An arginine in a loop of the twitching motility protein PilT from Actinomycetes is the most distinctive residue of the site: all three helices of the starting 81-residue minibinder converge on it.

Target sequence: MSTIVYDAGALVAAEDGEERMWAIHKRVLARGVAPVVPATVLAEVWRGGRRQHRLGQFVQSCEVEGFSAESARAAGVLLSVAPHGVVDASVVECALRRACPCVTGNRSHLVDLAGTHRINIIDI

Starting binder: SEANEEFSRVISEVAAILKNPNMTYEQKMEAADEAFDKMDAIYDAADEEDEEEDDEEEQKVLNEMEELEKLYKKVLLKPAQ

Modelled complex:
């Protein structure tokens, strides 16, 4: 089974109402698939309140995935090869573990963290 | 506040559209997009800084937004038929 993982840039694009991100999202849902948002990503962008009304609508149709101890260790290993943040590493870990694409506005960070692993990226 | 009352009005209007079985997926999506633009405009109103209402009023609006999210999710998850 193949889903899709969204990073923080995807959520920011959705929050801003960017047409490309919403078009991707609606197409994914039309296939009967719930996109995955790592909980670390949600924590990075969610502040609450009325200003995030679009983001609330967007995230409601996603699956928010908790950050397990196993995933944390794997993300830590990814961080050993690139000077990026734990949120980006958790996205790469999630996409690699699920063998699924990732939607990101920051391809270079995710490629760095993936190292020799292949990661399929959809740029926004 | 006037901003919170306007938010609640927009929420109620789009919620009624999303519940309407006689409207198509496309009609519901267009109405939702318009409602989200109106919500943005409430914050962008001239001379308006973000105003913290009392906690009770703010929480009421946030609860209404959560109920709207459930309705919108049902529309978004409809089969593409």
């Amino acid at each position: 089974m193949s889903t899709i993982v969204y990073d923080a840039g995807a959520l920011v694009a959705a929050e801003d109402g960017e047409e490309r991100m919403w078009a991707i999202h609606k197409r994914v849902l039309a296939r009967g698939v719930a996109p995955v948002v790592p909980a670390t990503v949600l924590a990075e962008v969610w502040r609450g309140g009325r200003r995030q009304h679009r983001l609330g609508q967007f995230v409601q149709s996603c699956e928010v995935e908790g950050f397990s101890a196993e995933s944390a260790r794997a993300a830590g290993v990814l961080l050993s090869v690139a000077p990026h943040g734990v949120v980006d590493a958790s996205v790469v870990e999630c996409a690699l573990r699920r063998a699924c694409p990732c939607v990101t506005g920051n391809r270079s960070h995710l490629v760095d963290l993936a190292g020799t692993h292949r990661i399929n990226i959809i740029d926004i | 506040s006037e901003a919170n009352e306007e938010f609640s009005r927009v929420i109620s209007e789009v919620a009624a559209i999303l519940k309407n079985p006689n409207m198509t997926y496309e009609q519901k999506m267009e109405a939702a997009d318009e409602a989200f633009d109106k919500m943005d405009a409430i914050y962008d109103a001239a001379d308006e800084e973000d105003e913290e209402e009392d906690d009770e009023e703010e929480q009421k609006v946030l609860n209404e937004m959560e109920e709207l999210e459930k309705l919108y999710k049902k529309v978004l998850l409809k089969p593409a038929q």

This arginine, target R50, is surrounded by binder N4, F7, Y43, V61, L62 and M65. Binder helix 2 also meets target H53 and R54, while helix 3 runs past target Q57 and Q60 toward W22, K26 and L29. Each design edits the parent sequence, the best binder up to that point. All structures and outcomes here come from computation and, though plausible, have not been checked by experiment.

## Design 1

D50N + L62E scores far below the parent sequence. Binder L62 originally rests against target G49 and R50, whereas D50 has no lasting partner. The variant cannot be placed reliably; losing the leucine's nonpolar surface is a possible cause.

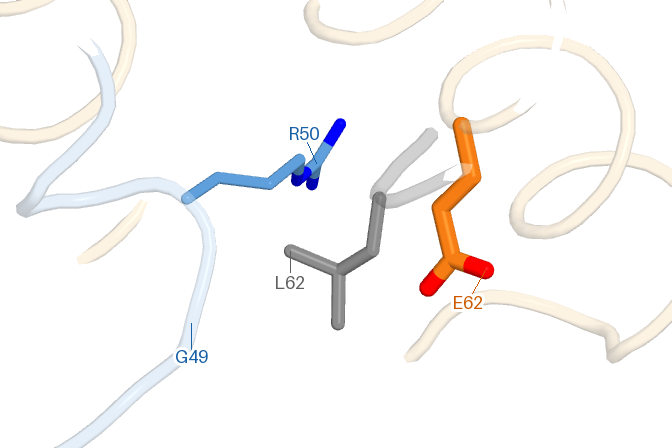
L62E beside target G49 and R50, with the old side chain gray, the new one orange and target residues blue. These views use one predicted model apiece and draw its polar contacts as dashes; the discussion ignores those that don't recur across predictions.

## Design 2

Y43H + L76R ranks worse. In the parent, Y43 hydrogen-bonds to target R50 and lies against R51, and L76 covers target K26 and L29. The new binding mode is uncertain, but an arginine near target K26 could bring like charges together.

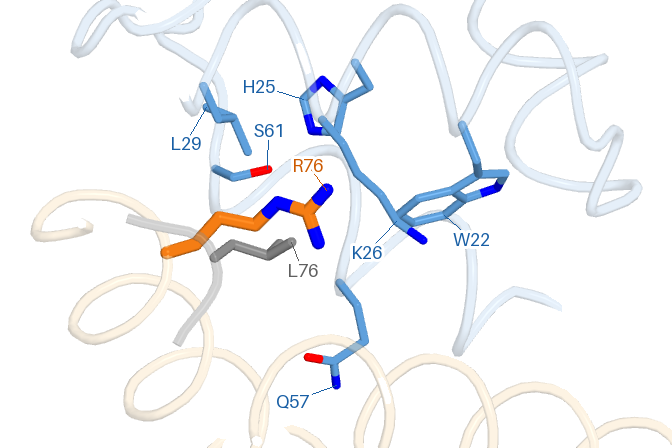
L76R with target W22, H25, K26, L29, Q57 and S61.

## Design 3

Predicted affinity is much lower for L68Q + K70L. Binder L68 and K70 only graze target Q57 and Q60, respectively, and the variant has no dependable placement. Such marginal contacts do not explain so large a loss.

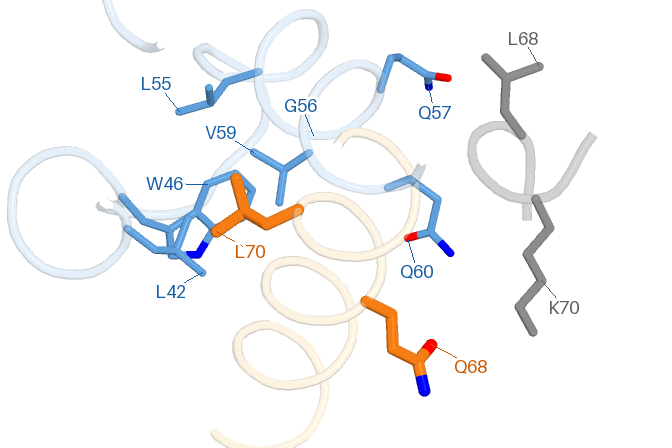
L68Q + K70L overlaid on the parent's pose, with target residues including Q57 and Q60.

## Design 4

F36Y + E69K + A80G strongly underperforms in silico. Binder F36 originally meets target R54 and Q57, E69 lies along target G56, Q57 and Q60, and A80 has no regular contact. Either the added hydroxyl or the charge reversal might disturb this central patch, but the new complex is too uncertain to tell.

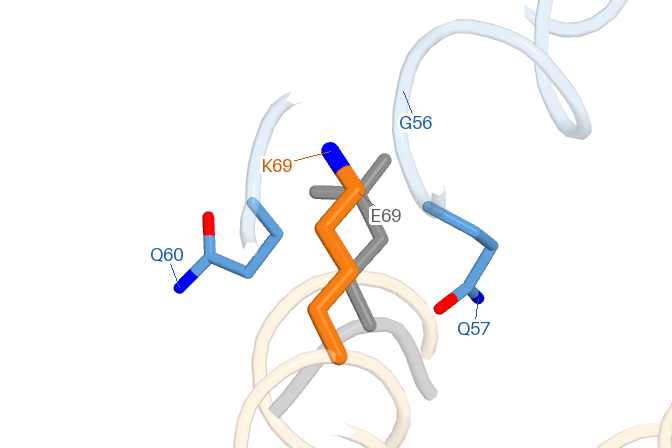
E69K beside target G56, Q57 and Q60.

## Design 5

N4I + E58Y is expected to reduce affinity sharply. Isoleucine cannot reproduce the N4 hydrogen bond to target R50, and tyrosine removes a negative charge that skims target G49 and R50. No reliable arrangement emerges, perhaps because the arginine's surroundings become less polar.

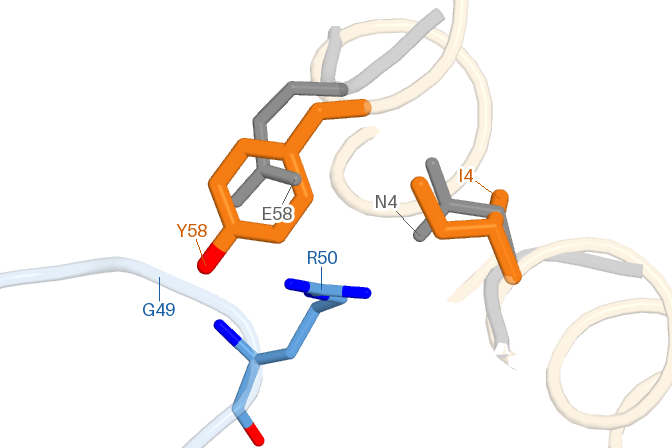
N4I + E58Y overlaid on the parent's pose, near target G49 and R50.

## Design 6

D50Y + V61Y scores below the parent sequence. Of the two original residues, only V61 consistently touches the target, at R50. A bulky ring might crowd that arginine, although the variant's position is unresolved.

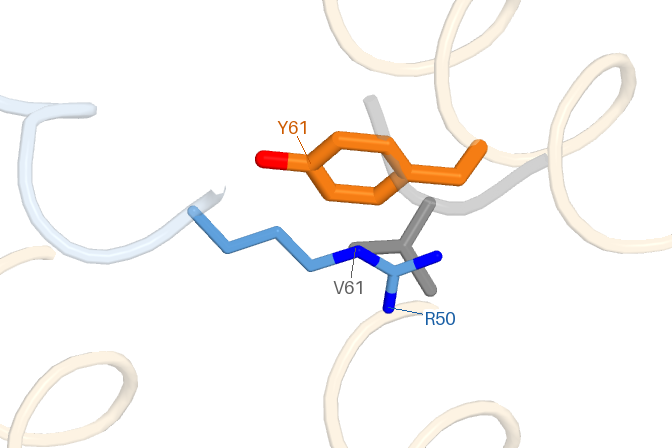
V61Y next to target R50.

## Design 7

With M39Y + L62V, predicted affinity is lower. Binder M39 originally lies against target H53, and L62 against target G49 and R50. A rigid ring and a shorter branch may fit these surfaces less well, but the new contacts cannot be assigned.

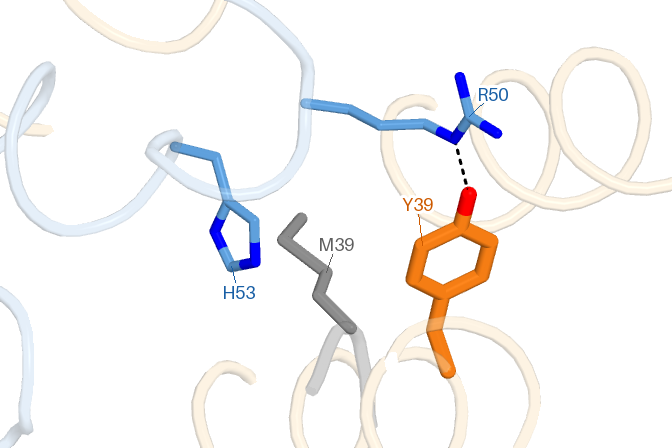
M39Y with target R50 and H53.

## Design 8

D37E + M39L + E49D ranks far worse. In the parent, D37 forms a salt bridge with target R54, M39 meets target H53, and E49 lacks a stable partner. These edits preserve charge yet leave the binding mode uncertain, suggesting that side-chain length and shape matter along helix 2.

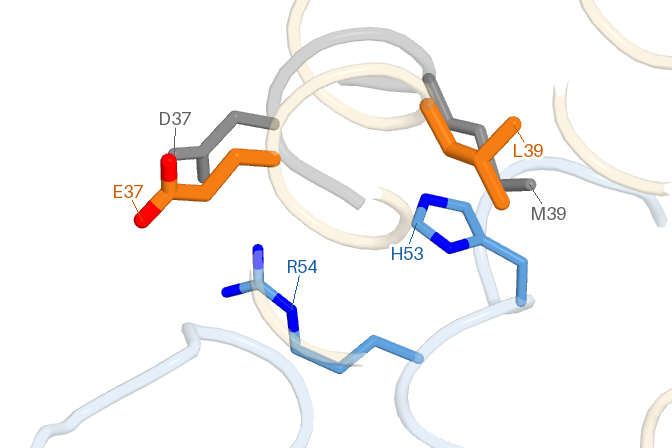
D37E + M39L beside target H53 and R54.

## Design 9

Y43Q + M65E + Y72H underperforms by a wide margin in silico. Three contact surfaces change together: Y43 against target R50 and R51, M65 against target R50 and H53, and Y72 against target W22 and Q57. Reduced hydrophobic surface may explain why no convincing complex is obtained.

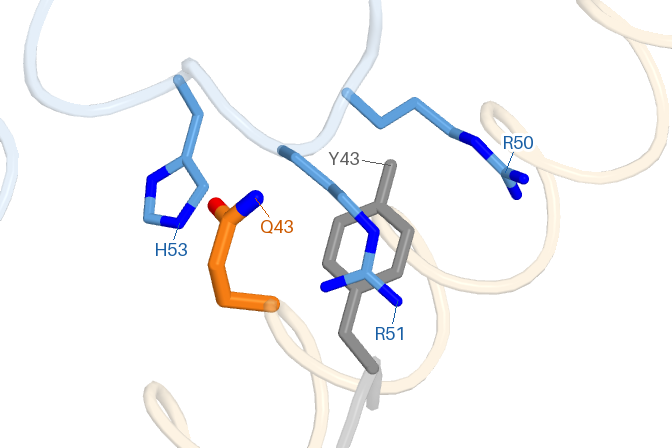
Y43Q overlaid on the parent's pose, with target R50, R51 and H53.

## Design 10

Y43V + D50G + E69Q scores far above the parent sequence and replaces it. V43 keeps contact with target R50 and R51 without the tyrosine's hydrogen bond, Q69 retains target G56, Q57 and Q60, and G50 stays out of the interface. Binder F7 gains target H53, while L62 loses target R50. A compact valine, a more flexible loop or a neutral amide facing uncharged residues could each help; their effects are not separated.

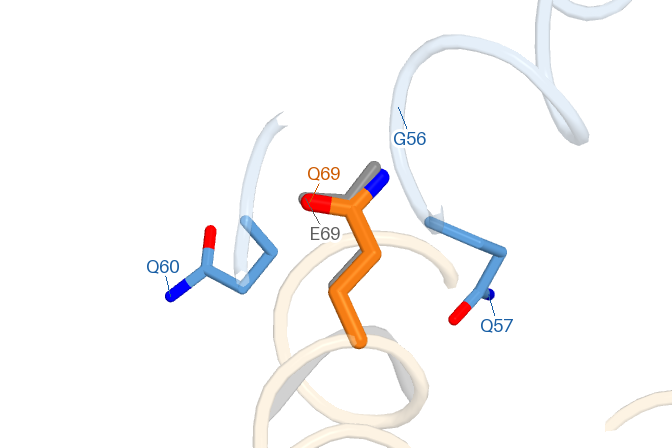
E69Q alongside target G56, Q57 and Q60.

## Design 11

F7N + F36M is expected to reduce affinity greatly. N7 loses the ring's contacts with target R50 and H53, whereas M36 still meets target R54 and Q57 and adds a backbone hydrogen bond to R54. Binder D33 gains a salt bridge to target K26, but Y72 leaves target W22. The new polar contacts apparently cannot replace the aromatic packing.

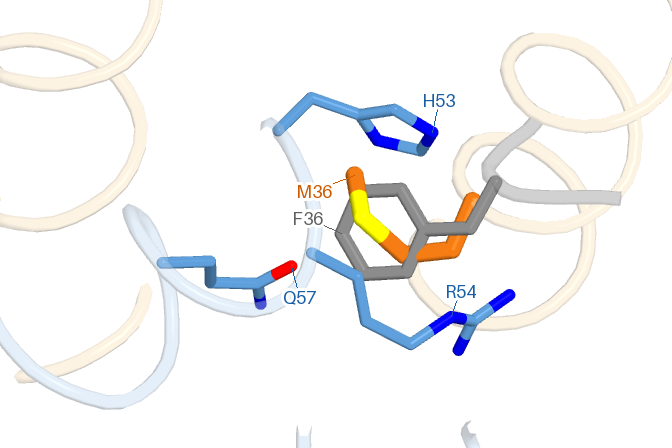
F36M with target H53, R54 and Q57.

## Design 12

Predicted affinity is much higher for A3S + E66K, and both edits are carried forward. A3 only brushes target R50, but S3 hydrogen-bonds to it through both backbone and side chain. Position 66 has no consistent contact before or after, making serine the likelier, though unproven, contributor. Binder F36 also gains target H53, while binder E53 loses a salt bridge to target R50.

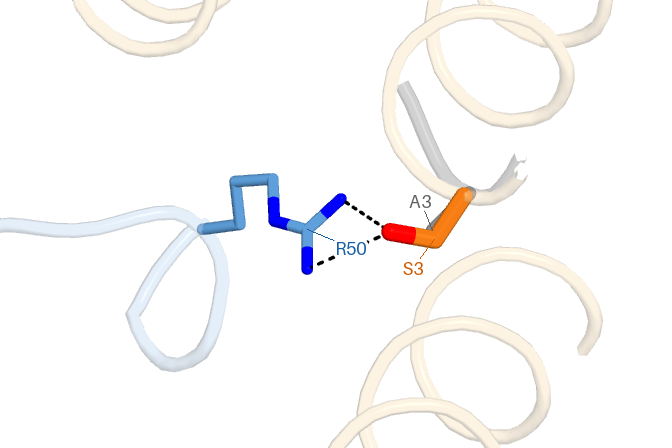
A3S beside target R50.

## Design 13

K38E + A41E ranks level with the parent sequence, which is retained. Neither helix 2 position engages the target in either form, so the added negative charge seems to find no partner.

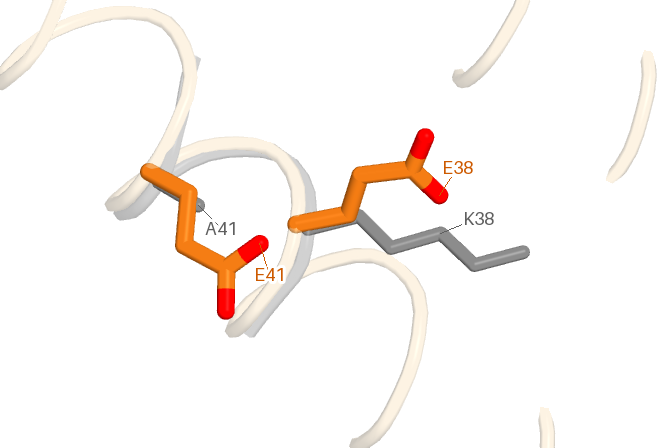
K38E + A41E, with no target residue close enough to draw.

## Design 14

A41E + E53V leaves predicted affinity essentially unchanged and is not adopted. E41 again stays clear of the target. Binder V53 makes a glancing new contact with target R50, while S3 loses its backbone hydrogen bond to that arginine, suggesting that this bond alone is not decisive.

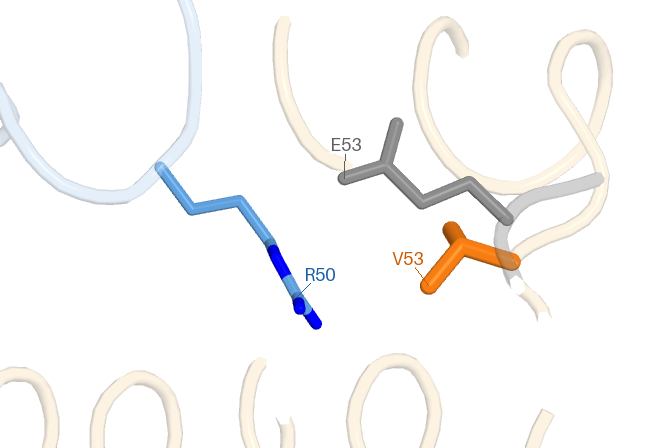
E53V near target R50.

## Design 15

L68V + L76H scores far below the parent sequence. Position 68 still just brushes target Q57. H76 keeps target L29 but loses K26, and neighbouring binder L77 loses target L29. Binder M29 now reaches target K26 and E53 pairs with target R50, but these gains seem not to offset the weakened hydrophobic patch.

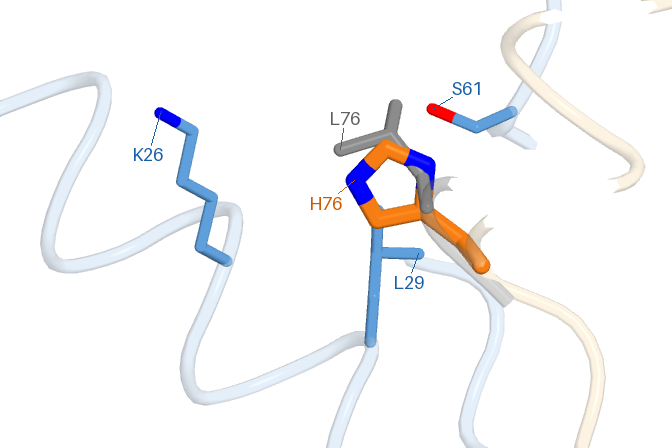
L76H with target K26, L29 and S61.

## Design 16

E48D + Q69F + L76K ranks much worse. Position 48 remains outside the interface, and F69 exchanges target Q60 for H53. K76 abandons target K26 and L29 and merely grazes S61. Binder Y72, K73 and L77 lose target W22, S61 and L29, respectively, consistent with this end of helix 3 loosening, although binder E53 regains its salt bridge to target R50.

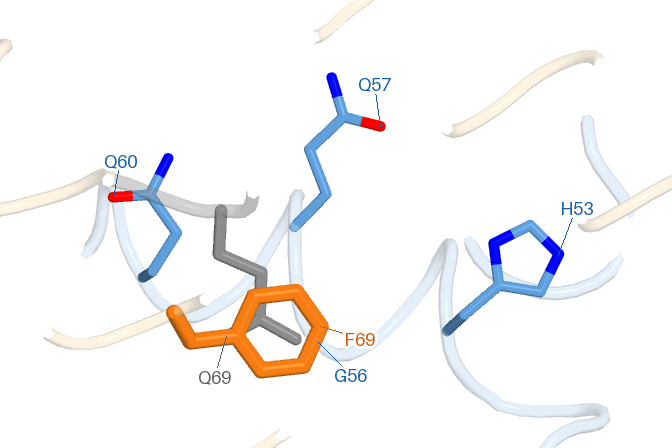
Q69F among target H53, G56, Q57 and Q60.

## Design 17

I17V + K78E outperforms the parent sequence in silico and takes its place. Neither position contacts the target steadily before or after, yet binder M29 now meets target K26 and P79 meets target A30. The benefit is presumably indirect, perhaps a small adjustment in how the helices sit.

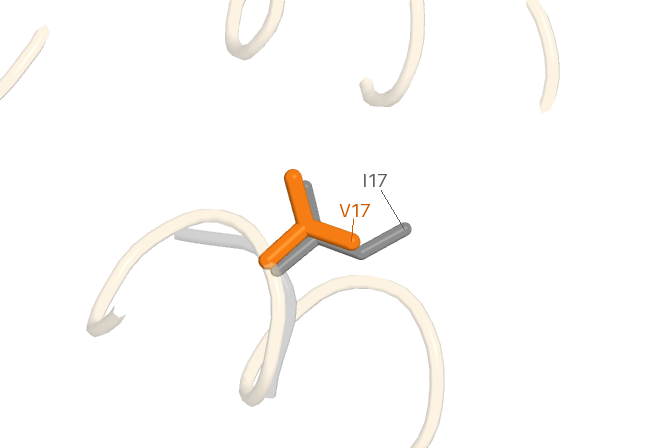
I17V, with no target residue within drawing range.

## Design 18

M39Q + L76Q + A80M is expected to reduce affinity substantially. Q39 adds a hydrogen bond to target H53, Q76 trades target K26 for a hydrogen bond to S61 while keeping L29, and M80 extends from target A30 to L29. Binder M29 and P79 lose their recently gained contacts. The extra hydrogen bonds may not repay the cost of burying polar amides.

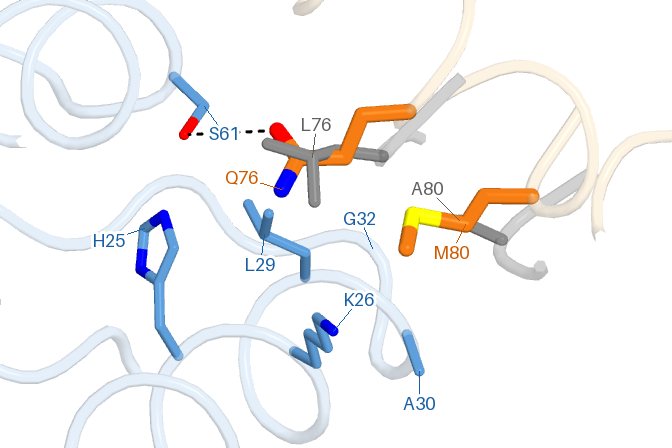
L76Q + A80M with target H25, K26, L29, A30, G32 and S61.

## Design 19

For D37E + Y72A, predicted affinity is far lower. E37 scarcely touches target R54, losing the salt bridge, and A72 loses target W22 and most contact with Q57. Binder M29 and L76 also release target K26, and L76 leaves target L29. New hydrogen bonds from binder Q69 to target H53 and Q57, both involving backbone, appear insufficient to compensate.

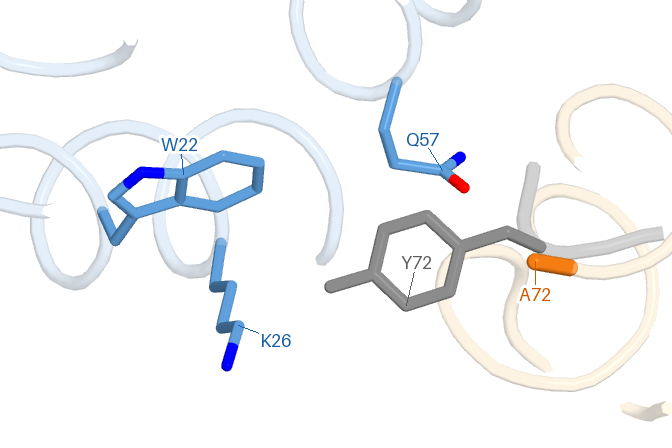
Y72A beside target W22, K26 and Q57.

## Final sequence and target preferences

Design 17 is the best overall and ranks far better than the start, with a confidently modelled interface. It carries A3S + I17V + Y43V + D50G + E66K + E69Q + K78E.

Final binder: SESNEEFSRVISEVAAVLKNPNMTYEQKMEAADEAFDKMDAIVDAADEEGEEEDDEEEQKVLNEMKELQKLYKKVLLEPAQ

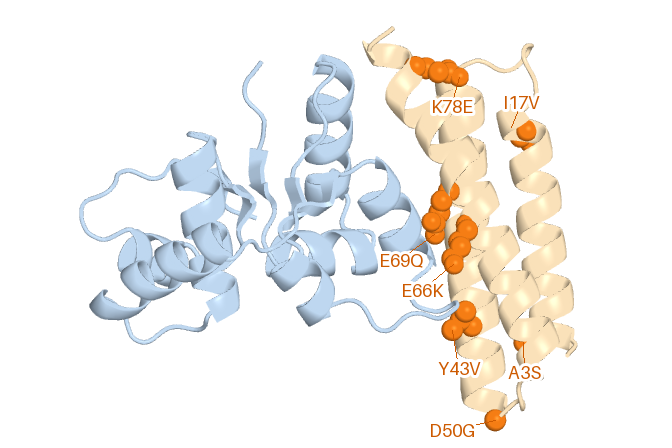
The whole final complex, with the target pale blue, the binder pale orange and side chains that differ from the start as orange spheres.

Because edits are always combined, preferences at single positions are inferences. Around target R50, the predictions favor small hydrogen-bonding residues at binder positions 3 and 4, with nonpolar support from F7, V43, V61 and M65, and L62 against the adjacent target G49. Acidic side chains complement the arginines: binder D37 and D40 pair with target R54, D44 and D47 with target R51, and E53 with target R50.

In the middle of the site, the predictions favor hydrophobic F36 and M39 over target H53, R54 and Q57, and neutral Q69 along target G56, Q57 and Q60. At the far end, they favor aromatic Y72 against target W22, and leucines at 76 and 77 over the patch formed by target K26 and L29. They disfavor lengthening binder D37, removing the rings of F7 or Y72 and, most consistently, placing a polar or charged side chain at position 76.